Mutations in a minibinder against ribosomal protein bL21

The target is the bacterial large ribosomal subunit protein bL21.

Target sequence: MFAIIKTGGKQYRAEAGVKLRVEKLEAEPGATVEFDALMLGGEQVVVGAPFVAGAKVVAEVVGHGKGKKVRVAKFKAKVHYRRNRGHRQPYTDILVKEIRA

Starting binder: SEEEMLREVKKAFLRFFRKSGYPKPSFLLKDLEGITKIGDVILTFRRLLKEPKIDLWDFIIEVDKLYEKEGDPQLETIVTGLEIEYEKFLEANQ

The two are predicted to dock like this:
């Protein structure tokens, strides 16, 4: 089972036991953070309006950092970035602990 | 409204098959009639992924274009969900 979450303006595939690198969060390493689920995917599929009622994604903050220069490729039919952006992007690594449905 | 969005997504399925030239699976029209909630869109897509010799990437693009036009946040989530299903299908068939 997976969930879709949105944080920092971006959507992510969340699965229990999987680490995600997301836009920087203010929480300290070791802290628990919770996200509303936009979608739960599995044998059945529930899509929220915008959130799936009663669903939460529970994660632990692993740490923070700044990444290397990022080239953004989009699935959408918008213009791809042809140039490196030139900025290191602040990020937070989180470990997904649980998807409560 | 959700009904309007579902109607537009059903049209996107039909546009994809028209533009691509892929033959429509015999179950397609019945499955589209059975879409009454957003989750049904994802399940219909999952079923279509199993069809041999049909690459559904351009359908995801059709829905993304619909999102760009309409601005509905649920369409963004649908696009993300379709991308995840596409990736999972590719992983399972390696």
């Amino acid at each position: 089972m997976f969930a879709i979450i949105k944080t920092g303006g971006k959507q992510y595939r969340a699965e229990a036991g999987v680490k995600l690198r997301v836009e920087k969060l203010e929480a300290e390493p070791g802290a628990t953070v919770e996200f509303d689920a936009l979608m739960l995917g599995g044998e059945q599929v529930v899509v929220g309006a915008p959130f799936v009622a009663g669903a939460k994604v529970v994660a632990e903050v692993v740490g923070h950092g700044k990444g290397k220069k990022v080239r953004v490729a989009k699935f959408k039919a918008k213009v791809h970035y042809r140039r490196n952006r030139g900025h290191r992007q602040p990020y937070t690594d989180i470990l997904v602990k649980e998807i409560r449905a | 409204s959700e009904e309007e969005m579902l109607r537009e997504v059903k049209k996107a399925f039909l546009r994809f098959f028209r533009k691509s030239g892929y033959p429509k699976p015999s179950f397609l029209l019945k499955d589209l009639e059975g879409i009454t909630k957003i989750g049904d869109v994802i399940l219909t897509f999952r079923r279509l992924l199993k069809e041999p010799k049909i690459d559904l990437w351009d359908f995801i693009i059709e829905v993304d274009k619909l999102y760009e036009k309409e601005g509905d946040p649920q369409l963004e989530t649908i696009v993300t969900g379709l991308e995840i299903e596409y990736e999972k299908f590719l992983e399972a068939n390696q």

Every structure and binding change described here is a computational prediction rather than an experimental observation.

1. Asp64Leu is predicted to weaken binding relative to the starting design. Asp64, on binder helix 4, has no steady contact with the target, yet with leucine there the binder can no longer be placed reliably. No lost contact explains this, though the position may prefer a polar side chain.

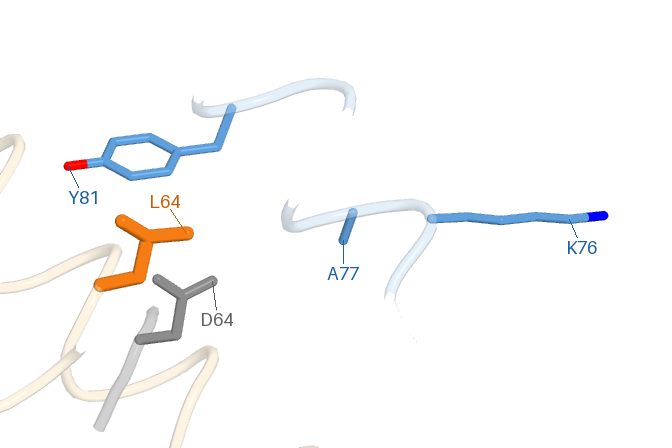
Asp64Leu near target Lys76, Ala77 and Tyr81, with the old side chain gray, the new one orange and target residues blue. Only one of the repeated predictions is pictured each time, with dashes for its possible hydrogen bonds; the text counts only contacts that most of the models share.

2. Lys88Glu comes out ahead in the prediction and becomes the best design so far. On helix 5, Lys88 lies against target Phe2 and Arg13, putting two positive charges close together. Glutamate forms a salt bridge with Arg13 instead, and the binder shifts. Turning repulsion into attraction probably accounts for the gain.

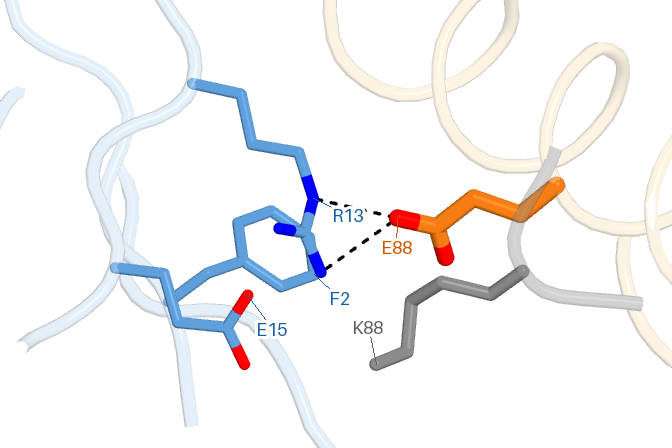
Lys88Glu with target Phe2, Arg13 and Glu15.

3. Glu83Trp leaves predicted binding about the same and is not kept. The binder's placement changes, but neither side chain at this helix 5 position steadily engages the target, so the large ring apparently finds nothing useful to cover.

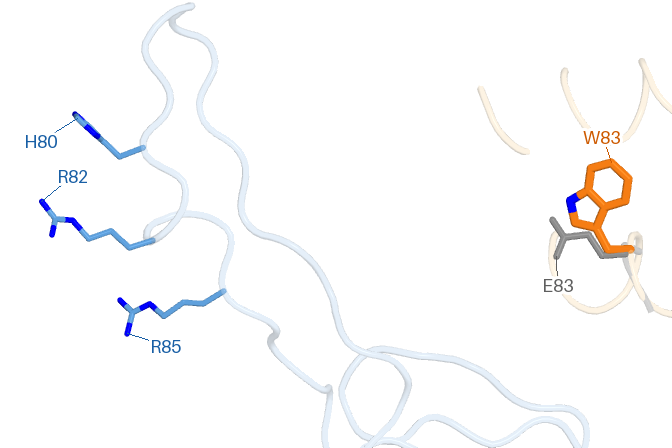
Glu83Trp, shown with target His80, Arg82 and Arg85.

4. Gln74Trp is disfavored by the calculation. Gln74, on helix 5, hydrogen-bonds to the backbone of target Gly48 and rests against Ala49. With tryptophan the docking becomes uncertain, perhaps because a rigid ring cannot reproduce the flexible amide's bond to this loop.

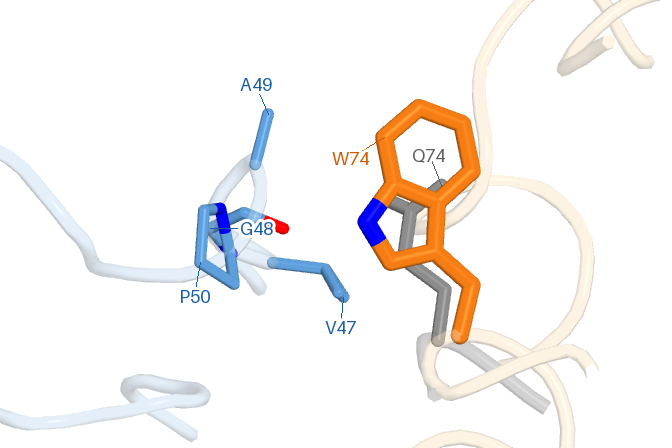
Gln74Trp beside target Val47, Gly48, Ala49 and Pro50.

5. With Gly39Ile, the design falls far behind in the prediction. Gly39, on helix 3, just grazes target Val45 and Val47, and the mutant yields no dependable complex. Isoleucine might seem a good partner for two valines, but the helix probably passes too close to leave room for it.

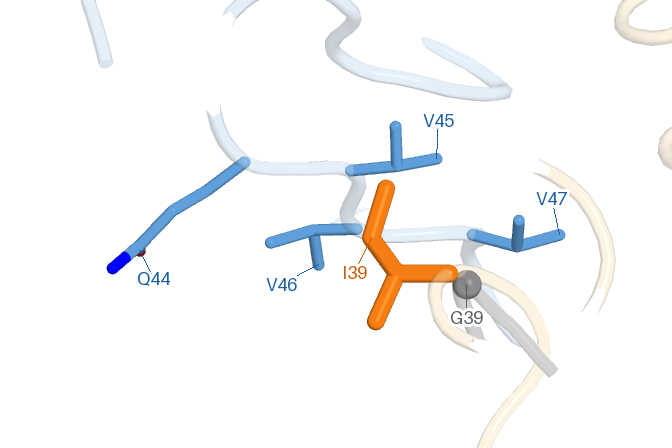
Gly39Ile laid onto the earlier design's pose, with target Gln44, Val45, Val46 and Val47.

6. Asp64Lys is predicted to strengthen binding greatly and is carried forward with Lys88Glu. In the design entering this round, Asp64 touches target Tyr81 and hydrogen-bonds to it. Lysine has no lasting target contact, and the binder repositions. It keeps the site polar, as leucine did not, but the contacts do not explain so large a gain.

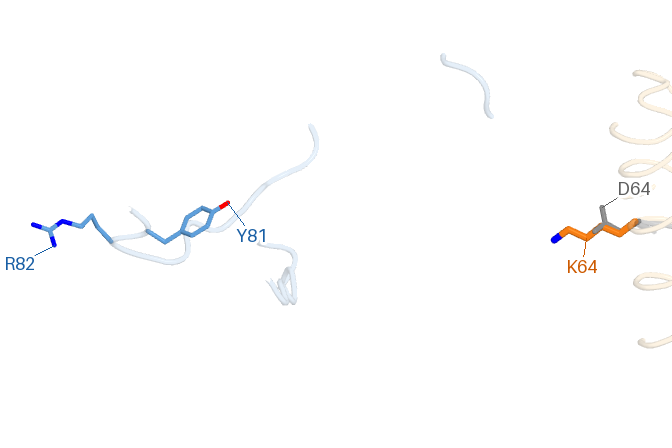
Asp64Lys with target Tyr81 and Arg82.

7. The calculation strongly disfavors Arg46Leu. Arg46 reaches from helix 3 to hydrogen-bond with the backbone of target Gly42, in a loop. Leucine is shorter and has no side-chain donor, and the mutant finds no convincing position on the target, suggesting that this bond helps anchor the helix.

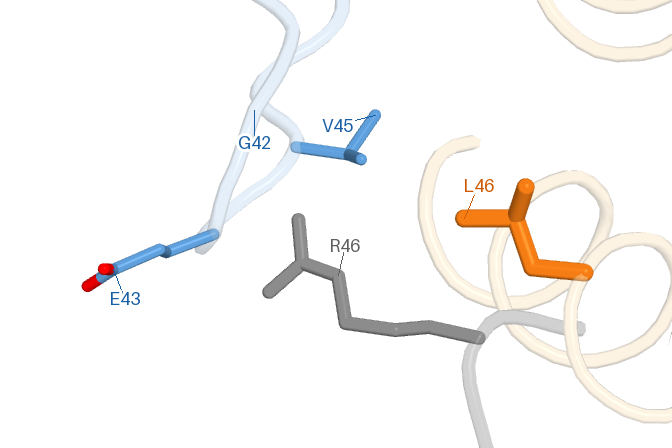
Arg46Leu near target Gly42, Glu43 and Val45.

8. Thr80Gln comes out far behind in the prediction. Thr80, on helix 5, sits against the target strand residues Ile4 and Gln11 and hydrogen-bonds to the latter. With glutamine the modelled complex is unreliable. Although also polar, it is probably too long for a site that suits threonine's compact methyl and hydroxyl groups.

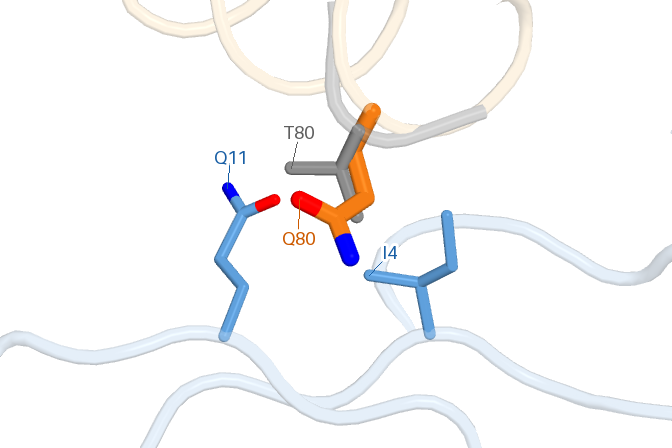
Thr80Gln with target Ile4 and Gln11.

9. Glu76Asp is predicted to weaken binding sharply. Glu76, on helix 5, forms a salt bridge with target Lys6 and leans on Gln11. Aspartate hydrogen-bonds to Gln11 instead, while binder Thr77 loses its own bond to that residue. The charge is unchanged, so the likely problem is a side chain one methylene too short.

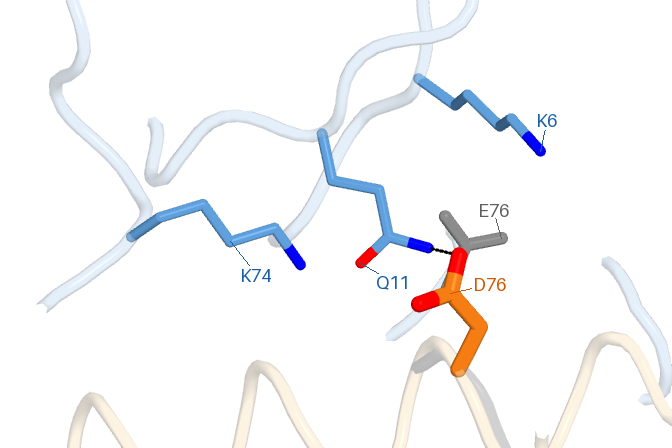
Glu76Asp with the old binder laid onto the new pose, showing target Lys6, Gln11 and Lys74.

10. Ile38Pro is strongly favored by the calculation and joins Lys88Glu and Asp64Lys in the best design so far. Both residues contact target Val47 from helix 3, but with proline present, binder Thr77 also reaches Val47. The compact, rigid ring may let helices 3 and 5 settle more closely around this valine.

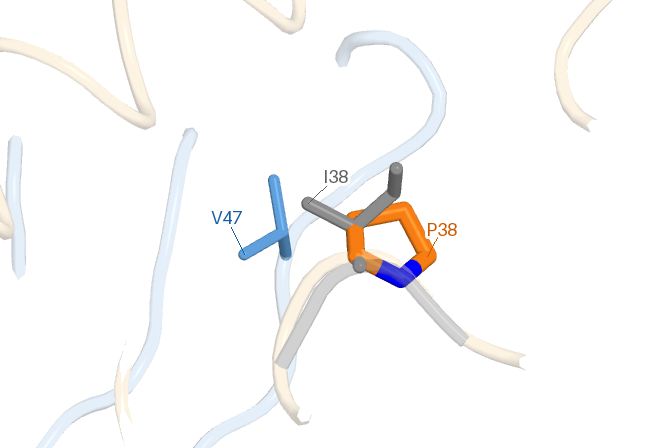
Ile38Pro beside target Val47.

11. For Thr77Tyr, the prediction is much weaker binding. Thr77 nestles among target Ile4, Leu38, Met39 and Val47 and hydrogen-bonds to Gln11. The tyrosine mutant cannot be docked with confidence, most likely because its ring overfills this enclosed space.

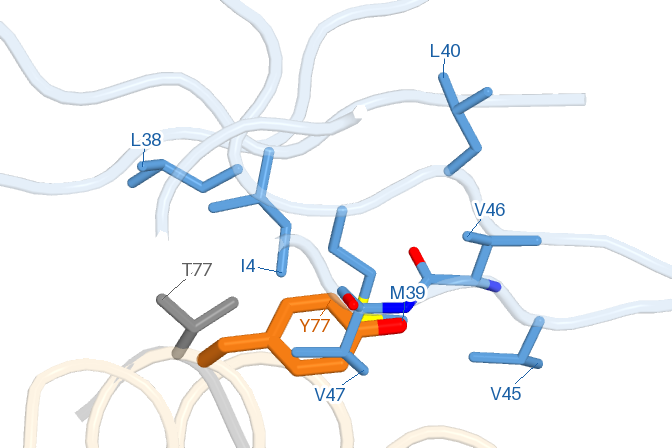
Thr77Tyr laid onto the earlier design's pose, with target residues including Ile4, Leu38, Met39 and Val47.

12. Gln74Tyr lands far behind the best design so far in the prediction. Tyrosine keeps the contact with target Ala49 and adds Val47, but the hydrogen bond to the Gly48 backbone disappears, and binder Thr77 loses touch with Val47. Together with round 4, this suggests that aromatic bulk is a poor exchange for the backbone bond.

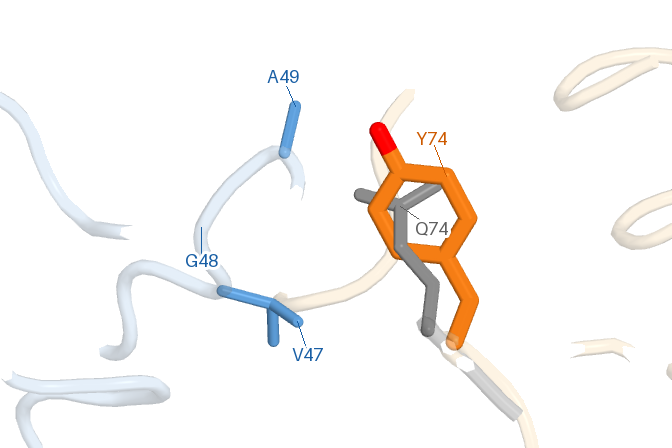
Gln74Tyr with target Val47, Gly48 and Ala49.

13. Gly81Met is heavily disfavored by the calculation. Gly81, on helix 5, only brushes target Ile4 and Met39, and methionine leaves the binding geometry uncertain. As at binder Gly39, the light contact probably marks a close approach of the backbone, with no cavity to fill.

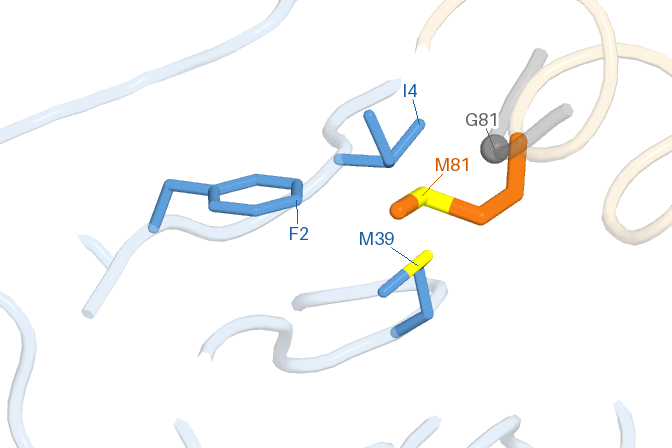
Gly81Met near target Phe2, Ile4 and Met39.

14. Glu76Arg is predicted to weaken binding. Arginine still lies against target Gln11, but the salt bridge to Lys6 is gone, as is the hydrogen bond from binder Thr77 to Gln11. A long side chain seems insufficient without the negative charge.

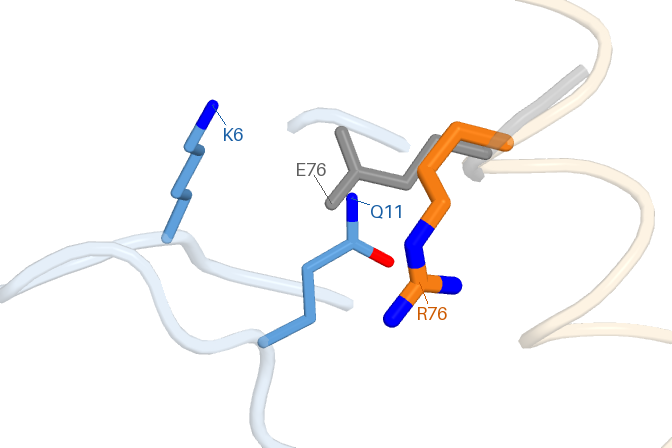
Glu76Arg with target Lys6 and Gln11.

15. Glu76Asp, now in the design carrying Pro38, again comes out behind in the prediction, though by less than in round 9. Aspartate once more trades the salt bridge with target Lys6 for a hydrogen bond to Gln11, and binder Thr77 loses its bond. The proline apparently does not make up for the shorter reach.

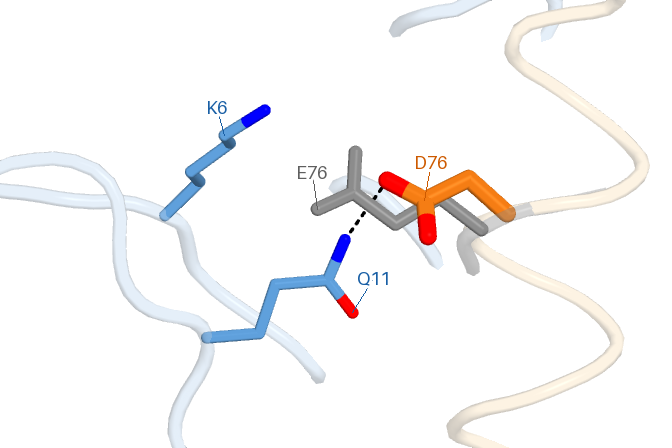
Glu76Asp beside target Lys6 and Gln11.

16. Glu76Leu weakens predicted binding considerably. Leucine cannot pair with target Lys6 and makes only glancing contact with Gln11, which again loses its bond to binder Thr77. Every replacement at this position breaks that bond, so glutamate may also help hold the neighboring polar groups in register.

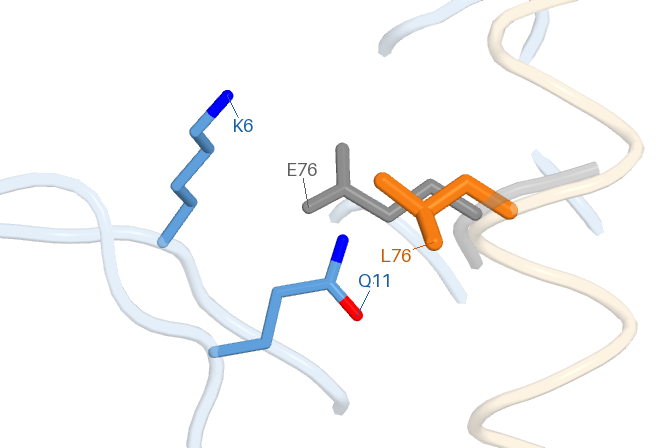
Glu76Leu, shown with target Lys6 and Gln11.

17. The calculation puts Thr77Ile far behind. Isoleucine keeps target Leu38, Met39 and Val47 and adds Pro50, but gives up Ile4 and the hydrogen bond to Gln11. Binder Glu76 and Thr80 also stop resting against Gln11. Despite the largely hydrophobic surroundings, the site appears to need threonine's small size and hydroxyl group.

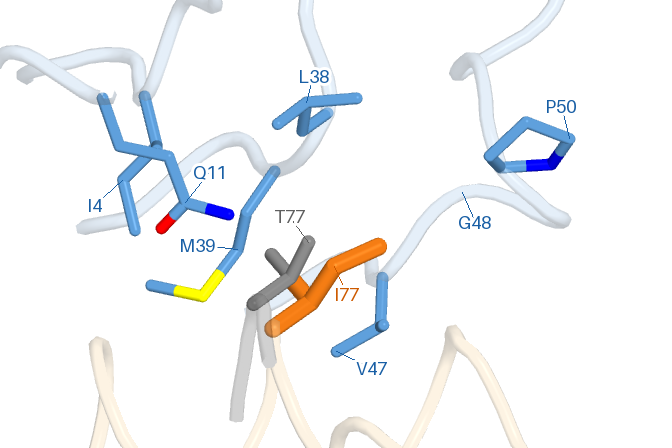
Thr77Ile among target residues including Ile4, Gln11, Leu38, Met39, Val47 and Pro50.

18. Asp31Glu makes essentially no difference to the prediction, and aspartate stays. The position is on helix 2, where neither residue holds a contact with the target, so a slightly longer acid would be expected to matter little.

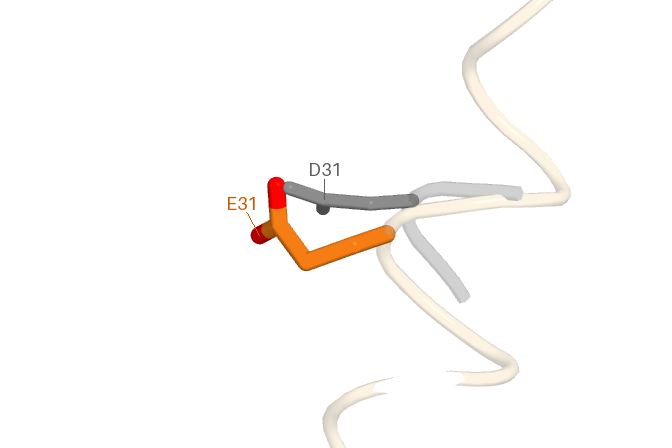
Asp31Glu, with no target residue close enough to be drawn.

19. Arg46Lys is disfavored by the calculation. In the best design so far, Arg46 hydrogen-bonds to the backbone of both target Gly42 and Glu43, whereas lysine keeps only Gly42. Arginine's broad guanidinium group probably spans the loop better than a single amine, and the surviving bond may be why lysine costs less than leucine did.

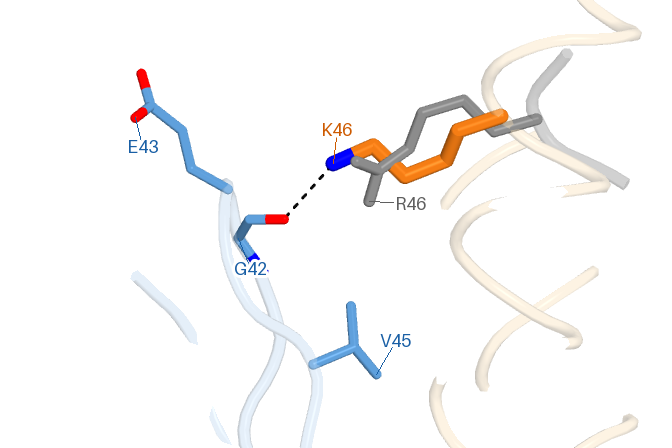
Arg46Lys with target Gly42, Glu43 and Val45.

The best design overall carries Ile38Pro + Asp64Lys + Lys88Glu. It is predicted to bind far more strongly than the starting design, and its interface is modelled with confidence.

Final binder: SEEEMLREVKKAFLRFFRKSGYPKPSFLLKDLEGITKPGDVILTFRRLLKEPKIDLWDFIIEVKKLYEKEGDPQLETIVTGLEIEYEEFLEANQ

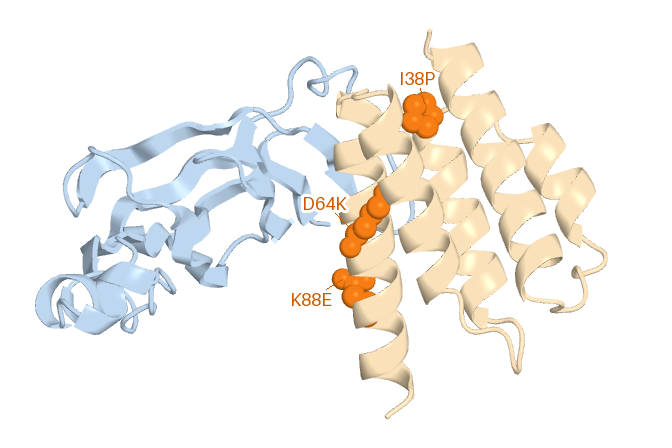
The whole final complex, with the target pale blue, the binder pale orange and the side chains that differ from the start as orange spheres.

Against this target, the predictions favor a binder that lays helix 5 across the strands, with glutamates at 76 and 88 pairing with target Lys6 and Arg13. Between them, the small threonines at 77 and 80 combine hydrophobic contact with hydrogen bonds to target Gln11, and Ile84 covers target Phe2, Ile4 and Arg13.

Along the target loop, the favored side chains bond to the backbone: Arg46 to target Gly42 and Glu43, and Gln74 to target Gly48. Binder Pro38 meets target Val47, while the hydrophobic Ile42 and Leu43 cover target Val45. Lysine is preferred at binder position 64, for reasons the contacts leave open.

The calculations argue against bulky residues at binder Gly39 and Gly81, larger ones at 77 and 80, aromatics at 74, leucine at 64, and a positive charge facing target Lys6 or Arg13. Even conservative swaps, such as aspartate at 76 or lysine at 46, are expected to weaken binding, apparently because reach and hydrogen-bond geometry matter as well as charge.